The target is the Stress-response A/B barrel domain-containing protein.

Target sequence: MSRWVVRTPAGVDGPSGAEGGHDLPGSVGGLGMTWDVSCDDIDAAWPGRPAGADAVALTRLVGARVAMSGKRIKRTLLLRVRPETEPAVVDRFEADLAAMPGHIAAIGSWTLSRADHPRWTHAWEQEFADLDGLNADYLLHPYHWTCVDRWFDPEIPDSIVDPAIAHLYRWAEGPLLS

Starting minibinder: LSEEDERRFERDLRRRIRRLRKYYGWRVEGEEDEDAENAPGVITAETVERMREMYFEWLAAQREEERRQ

Folding the sequences together gives this model.
């Protein structure tokens, strides 16, 4: 069973069993709504998927499930590592991302995935108890901006990530990541 | 805490604020920004104080862990 992240315009009804919702204000690079779908074949699972939707197939690298009750914020970062990047450098980037939950307690469940998509190479996904968990504890955490930002900052010679990202977050009614 | 630590903090803080504004839609207090109400956060003096506290607490914890190893 594979995971997919699908971006759609606003006002879309998802397939039975998919979890989706409107991107919250402050999301960047979205189309209006983000859907989390577990299936092997997205076309079979969502045959009426609207024109303008963008589906990203995910291959899990690493992650963890944390027991969380009730509604949570589901955050998806879609990113592109430049294709010329040496595999060993990509491995170090992935390790630095995967280390974030050990430094940032606000991260609940999380998953790092490779993406099969024309533009995106990775999906970095988390669940937070609330918006402060994402917008304060996570985004302001010193581990994030001292050890992780260097991969993304085009002014830093070691950066490998294309600055055009999709940073998407929404409310989710229950657990999505494992 | 050394003058070098303060300079590193100020450099890294500046870089992080730039990223929050450009890629995460944050704004800085006092700037003209039509989309301020949609911003997930605003960089205020309180924001900077919080980031400073988190930074030096984190730095001290990292140095303590390194000493144990």
């Amino acid at each position: 069973m594979s995971r997919w992240v699908v971006r759609t315009p606003a006002g879309v009804d998802g397939p039975s069993g998919a979890e989706g919702g409107h991107d919250l204000p402050g999301s960047v690079g979205g189309l209006g709504m983000t859907w989390d779908v577990s299936c092997d074949d997205i076309d079979a699972a969502w045959p009426g998927r609207p024109a303008g939707a963008d589906a990203v197939a995910l291959t899990r690298l690493v992650g963890a499930r944390v027991a969380m009750s009730g509604k949570r914020i589901k955050r998806t970062l879609l990113l592109r590592v430049r294709p010329e990047t040496e595999p060993a450098v990509v491995d170090r980037f992935e390790a630095d991302l995967a280390a974030m939950p050990g430094h940032i307690a606000a991260i609940g469940s999380w998953t790092l995935s490779r993406a099969d998509h024309p533009r995106w190479t990775h999906a970095w996904e988390q669940e937070f108890a609330d918006l402060d968990g994402l917008n304060a504890d996570y985004l302001l955490h010193p581990y994030h901006w001292t050890c992780v930002d260097r991969w993304f900052d085009p002014e830093i010679p070691d950066s490998i990530v294309d600055p055009a990202i999709a940073h998407l977050y929404r409310w989710a009614e229950g657990p999505l990541l494992s | 805490l050394s003058e070098e630590d303060e300079r590193r903090f100020e450099r890294d803080l500046r870089r992080r604020i730039r990223r929050l504004r450009k890629y995460y839609g944050w704004r800085v207090e006092g700037e003209e920004d039509e989309d301020a109400e949609n911003a997930p956060g605003v960089i205020t003096a309180e924001t900077v104080e919080r980031m400073r506290e988190m930074y030096f607490e984190w730095l001290a914890a990292q140095r303590e862990e390194e000493r144990r190893q």

Every structure described here, and every gain, loss or neutral effect, is a computational estimate rather than a measurement.

What happens when the binder's first helix takes L13R and R16H together? The design ranks about the same, so the starting sequence remains the baseline. R13 rests against the target's W145, which leucine only grazed. H16 keeps arginine's hydrogen bond to the backbone of target L139, loses contact with H144, and replaces the salt bridge to D149 with a hydrogen bond. These gains and losses may offset each other.

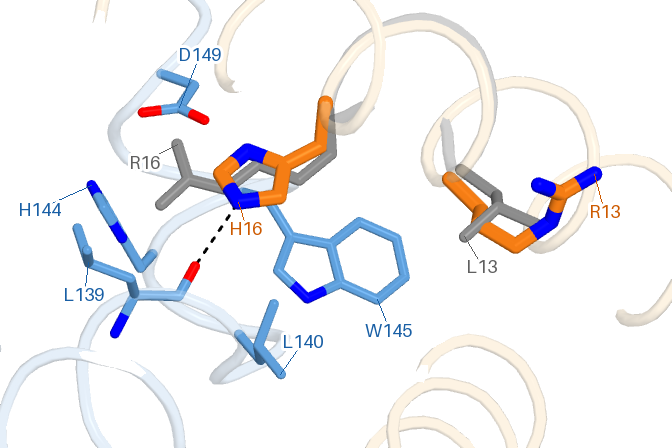
L13R and R16H near target L139, W145 and D149, with old side chains gray, new ones orange and target residues blue. Each close-up shows one of several predicted models, with close polar atoms joined by dashes; the text follows the consensus of the predictions, so the two can differ.

How do R15A and R18I fare, on the same helix? The pair is computed to be unfavorable. Binder R15 lay against the target's I156, while R18 formed salt bridges with D153 and E155. Neither replacement keeps a steady hold on the target, which suggests that this acidic loop suits long, positive side chains.

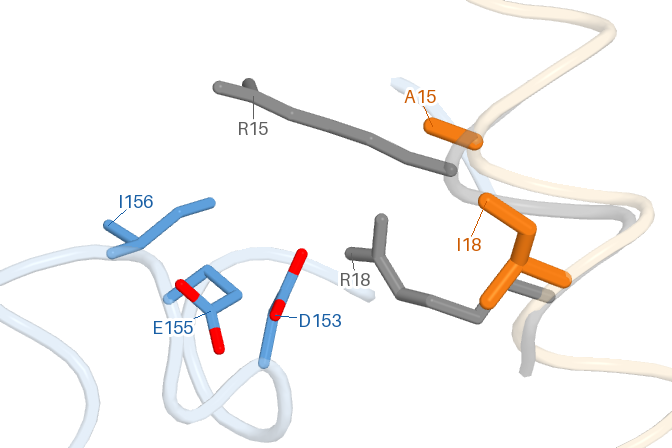
R15A and R18I beside target D153, E155 and I156.

What about R16Y on its own? This design ranks higher and becomes the baseline. Tyrosine gives up the salt bridge to target D149, yet still lies against H144, W145 and D149 and still hydrogen-bonds to the L139 backbone. It also adds a hydrogen bond to H144. A rigid ring with a polar tip seems to fit this partly aromatic site better than a flexible, charged chain.

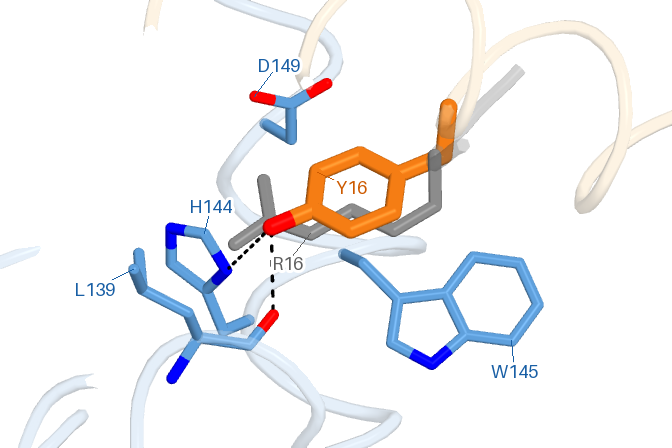
R16Y among target L139, H144, W145 and D149.

Suppose Y16R restores the arginine while W58Y changes the third helix: what follows? The combination is predicted to be harmful. Binder position 16 regains its salt bridge to target D149 but loses the hydrogen bond to H144, reversing the previous gain. The smaller ring at 58 still meets target P142 and Y143 but no longer reaches C147; whether that adds to the cost is unclear.

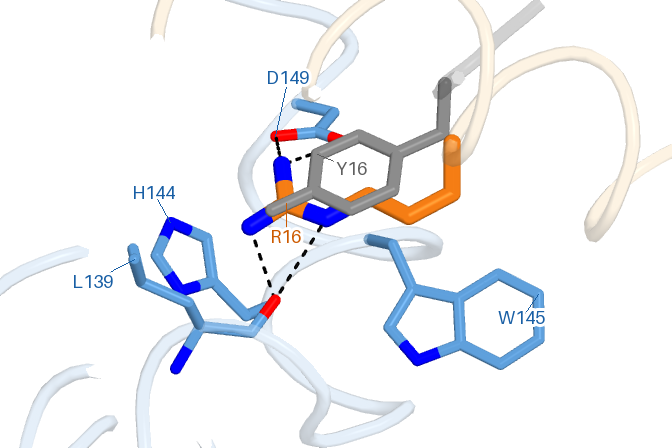
Y16R with target L139, H144, W145 and D149.

Does M51L, a conservative edit in the third helix, make a difference? By the model, the design is less likely to bind. Leucine touches the target's L140 and W145 just as methionine did, so its contact partners do not explain the result. Its branched shape may fit less well, and elsewhere binder D12 loses contact with target W145.

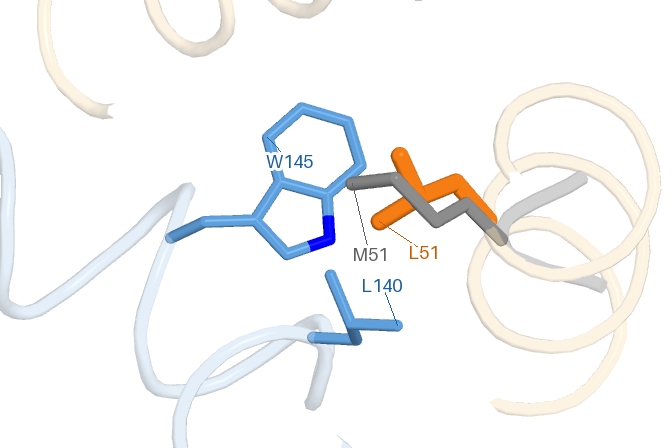
M51L against target L140 and W145.

Farther along that helix, what does Q62R do? It is predicted to be harmless but brings no gain, and is not kept. Glutamine had no steady contact with the target, and arginine only brushes its C147. The position appears too peripheral for this edit to matter.

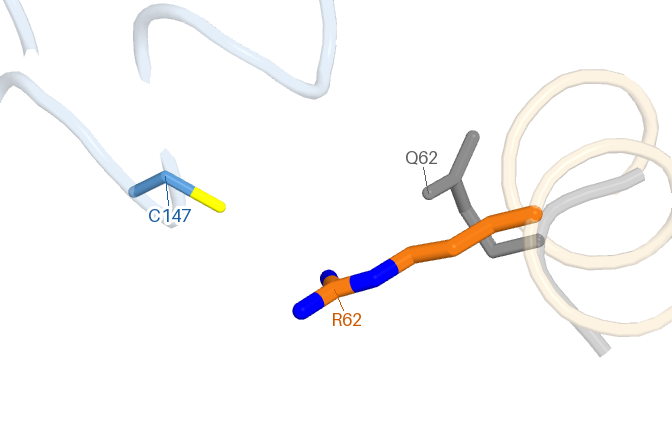
Q62R near target C147.

What comes of pairing F9D in the first helix with P40L in the binder's loop? The design ranks lower. Binder F9 lay against target W145, whereas D9 meets T146. L40 leaves target G26 for N135 and Y169, and its backbone hydrogen-bonds to N135. Taking an aromatic partner away from W145 plausibly outweighs those new contacts, although either edit could be responsible.

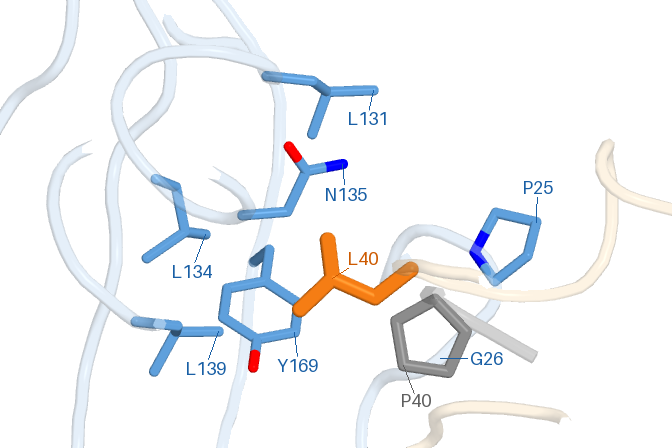
P40L near target G26, N135 and Y169.

How does the third helix take an aromatic ring, with M51F? The edit is computed to be unfavorable. Phenylalanine keeps methionine's contacts with target L140 and W145, so again the partners give no explanation. Since both leucine and phenylalanine fall short, the site may prefer methionine's flexible, unbranched chain, with hydrophobicity alone being insufficient.

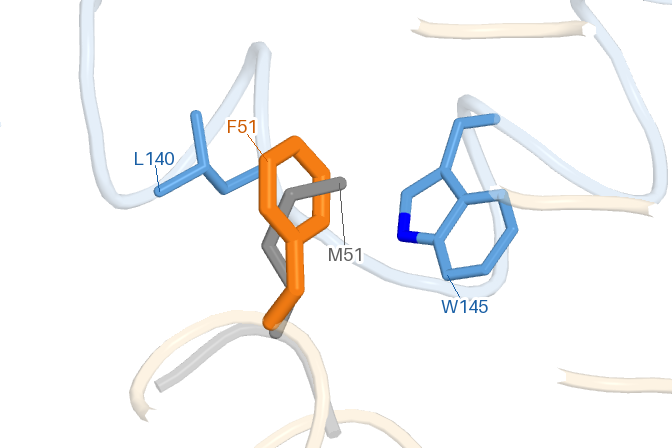
M51F against target L140 and W145.

And if F9L and R19L put leucines into the first helix? The model finds this design less likely to bind. L9 still touches target W145, though without a ring. L19 stays beside target D149 and D153, but loses arginine's salt bridge to D149 and its hydrogen bond to the F152 backbone. The cost could come from the missing ring, from a nonpolar group placed among acids, or from both.

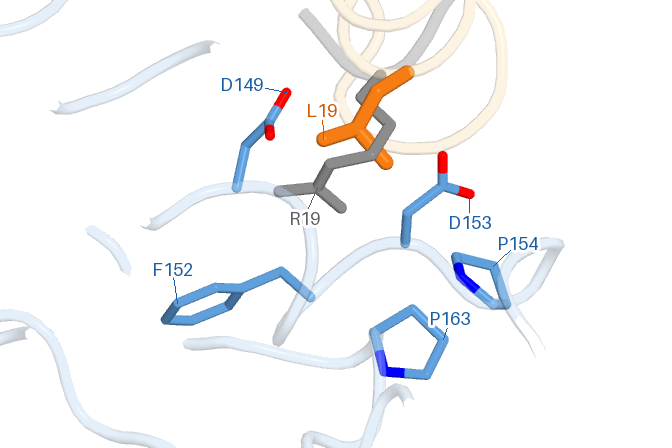
R19L beside target D149, F152 and D153.

Does it matter if R50K exchanges one positive residue for another in the third helix? The computed effect is neutral, and the baseline keeps arginine. Binder R50 formed a salt bridge with target D137, while lysine makes no lasting contact. That salt bridge therefore seems to contribute little, as is common when water competes for the charges.

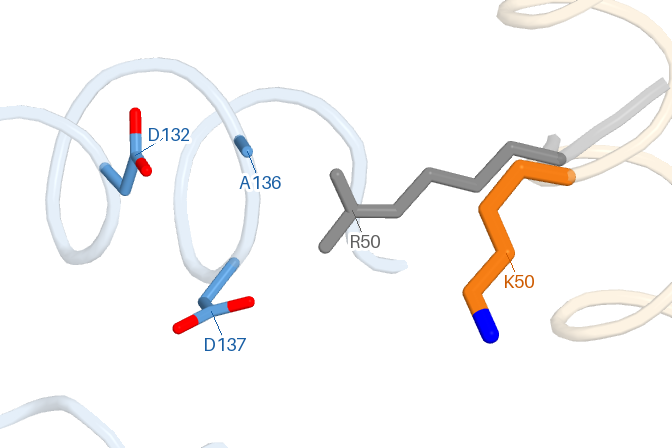
R50K near target D132, A136 and D137.

What should we expect from Y16L with Y23R, both in the first helix? Together they are predicted to be harmful. L16 touches target L140 and W145 but cannot make tyrosine's hydrogen bonds to L139 and H144. R23 trades contact with target P163 for a salt bridge to D149, a hydrogen bond to the F152 backbone and contact with I165. These additions may be too little to repay the loss at binder position 16.

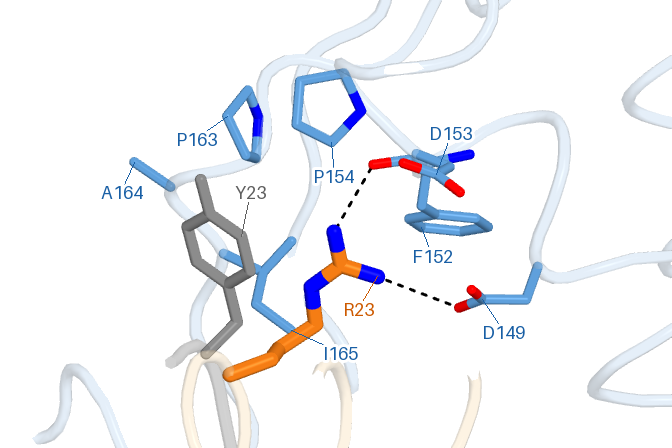
Y23R among target D149, F152, P163 and I165.

Where does L13P leave the design? It ranks below the baseline. Proline touches target W145, as leucine does in the baseline, so the likelier cause is the backbone: proline lacks the amide hydrogen that a helix uses for hydrogen bonding. Consistent with a disturbed first helix, binder R15 loses contact with target D153 and I156 and forms a salt bridge with E155.

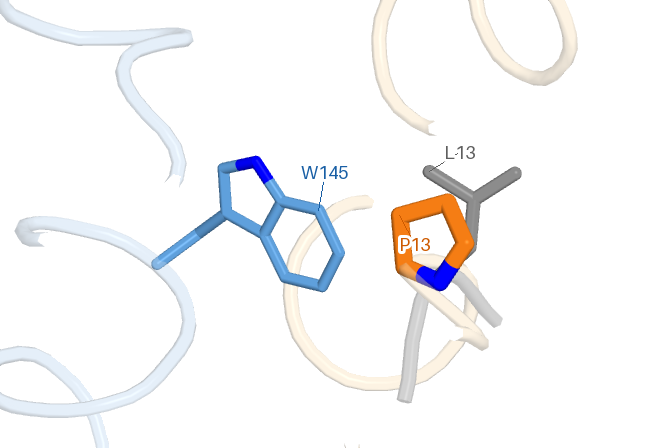
L13P beside target W145.

What do P40V in the loop and Y55V in the third helix do together? The design is far less likely to bind, by the model. V40 keeps proline's contact with target G26 and adds N135. V55 still meets target P142 and W145 but no longer reaches T146. A small side chain with a low preference for helices probably fills tyrosine's space poorly, though the loss of the loop's proline may also count.

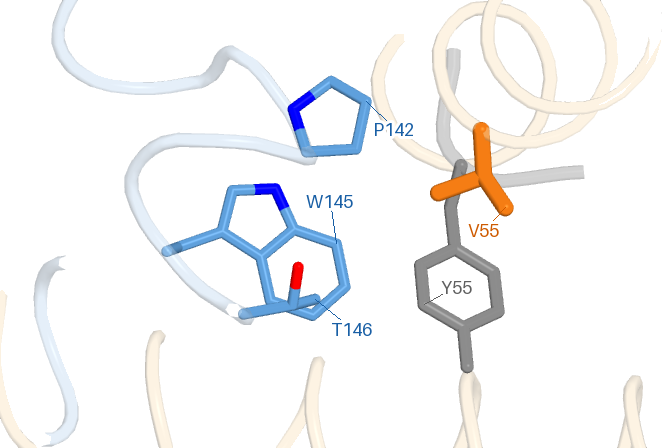
Y55V against target P142, W145 and T146.

How about G41V in the loop, with R50Y in the third helix? The pair is computed to be favorable, and both edits join Y16 in the baseline. Valine reaches target N135, where glycine had no steady contact. Y50 replaces the salt bridge to target D137 with a hydrogen bond and settles against A136 and L140. Broader packing is a plausible reason for the gain, but neither edit can be credited alone.

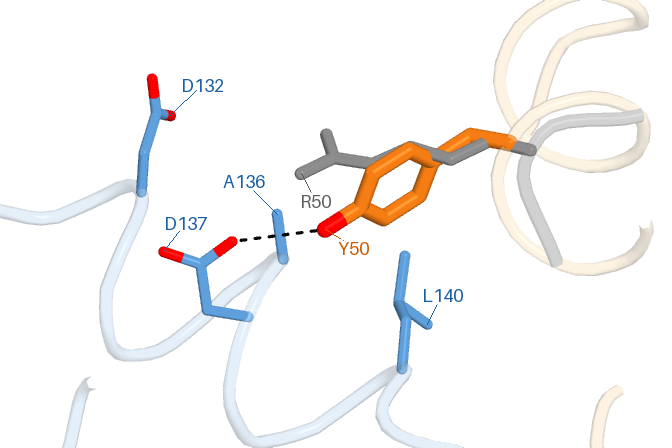
R50Y with target A136, D137 and L140.

What if the first helix takes a charge reversal, R19E, along with Y24I? The rank is essentially unchanged, and the baseline stays. E19 loses arginine's bonds to target D149 and F152 and sits near the like charges of D149 and D153. I24 keeps tyrosine's contact with target H167 but loses L139 and I165. These contacts look poorer and do not explain the neutral outcome.

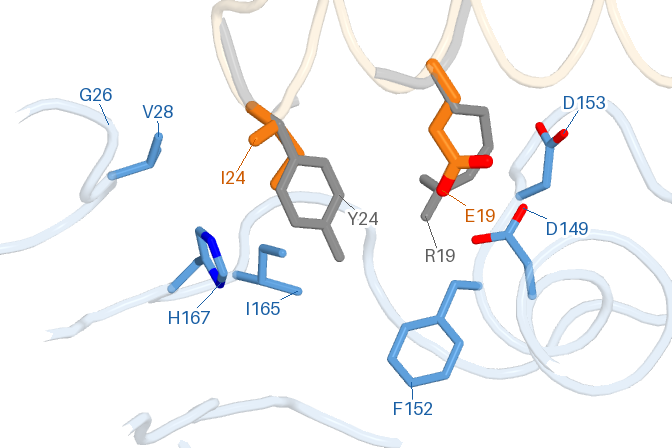
R19E and Y24I near target D149, D153, I165 and H167.

Does R19H alone shift the prediction? It comes out as harmless, with no advantage, and is not carried forward. Histidine hydrogen-bonds to target D149 in place of the salt bridge and stays against F152 and D153, without the bond to the F152 backbone. Together with the glutamate design, this suggests that binder position 19 tolerates several polar residues in this baseline.

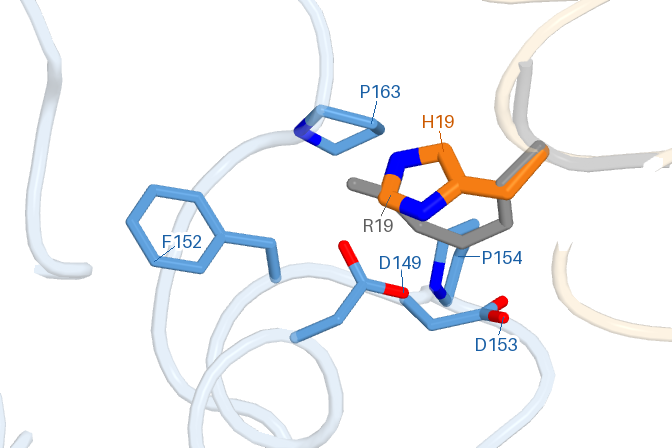
R19H beside target D149, F152 and D153.

What results when D12A removes an acid from the first helix and Y16E adds one? The design ranks lower. A12 touches target W145, as aspartate did. E16 also touches W145, but loses the hydrogen bonds to target L139 and H144 and brings a negative charge close to D149. Binder position 16 is the likelier source of the cost, though the edits are not separated.

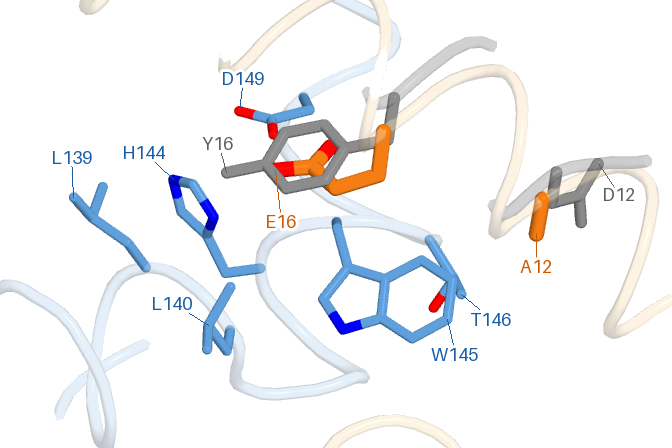
D12A and Y16E near target L139, H144, W145 and D149.

The best design overall carries R16Y, G41V and R50Y. It ranks far higher than the start, and its interface is predicted with confidence.

Final sequence: LSEEDERRFERDLRRYIRRLRKYYGWRVEGEEDEDAENAPVVITAETVEYMREMYFEWLAAQREEERRQ

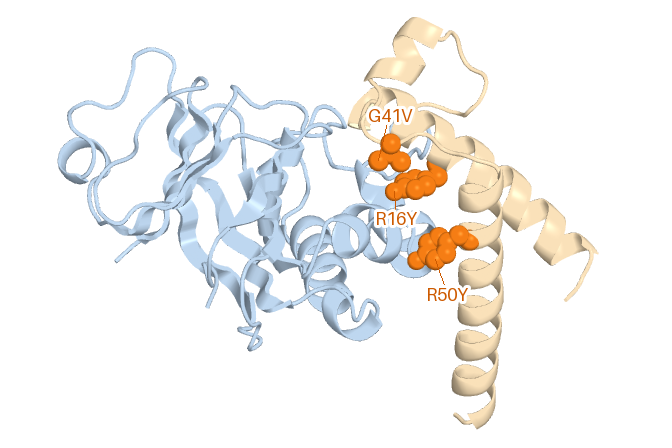
The final complex, with the target pale blue, the binder pale orange, and the side chains from R16Y, G41V and R50Y as orange spheres.

So what does this target want from a binder? The predictions favor covering the target's W145 and nearby L139, L140 and P142 with large aromatic and hydrophobic side chains. In the binder's first helix, the clearest preference is for tyrosine at 16, which combines packing with hydrogen bonds, alongside F9 and a helix-friendly residue at 13. In the third helix they favor methionine at 51 and, on the evidence of paired edits, Y55 and W58. Binder V41 and Y50 are favored together, as are R15 and R18 facing the target's acidic loop. Binder position 19 accepts varied polar residues, and 62 seems to matter little.

The predictions argue against proline at binder position 13 and against leucine or phenylalanine at 51. Less directly, they discourage leucine or glutamate at 16, removing both R15 and R18, and shrinking the aromatics at 9 and especially 55.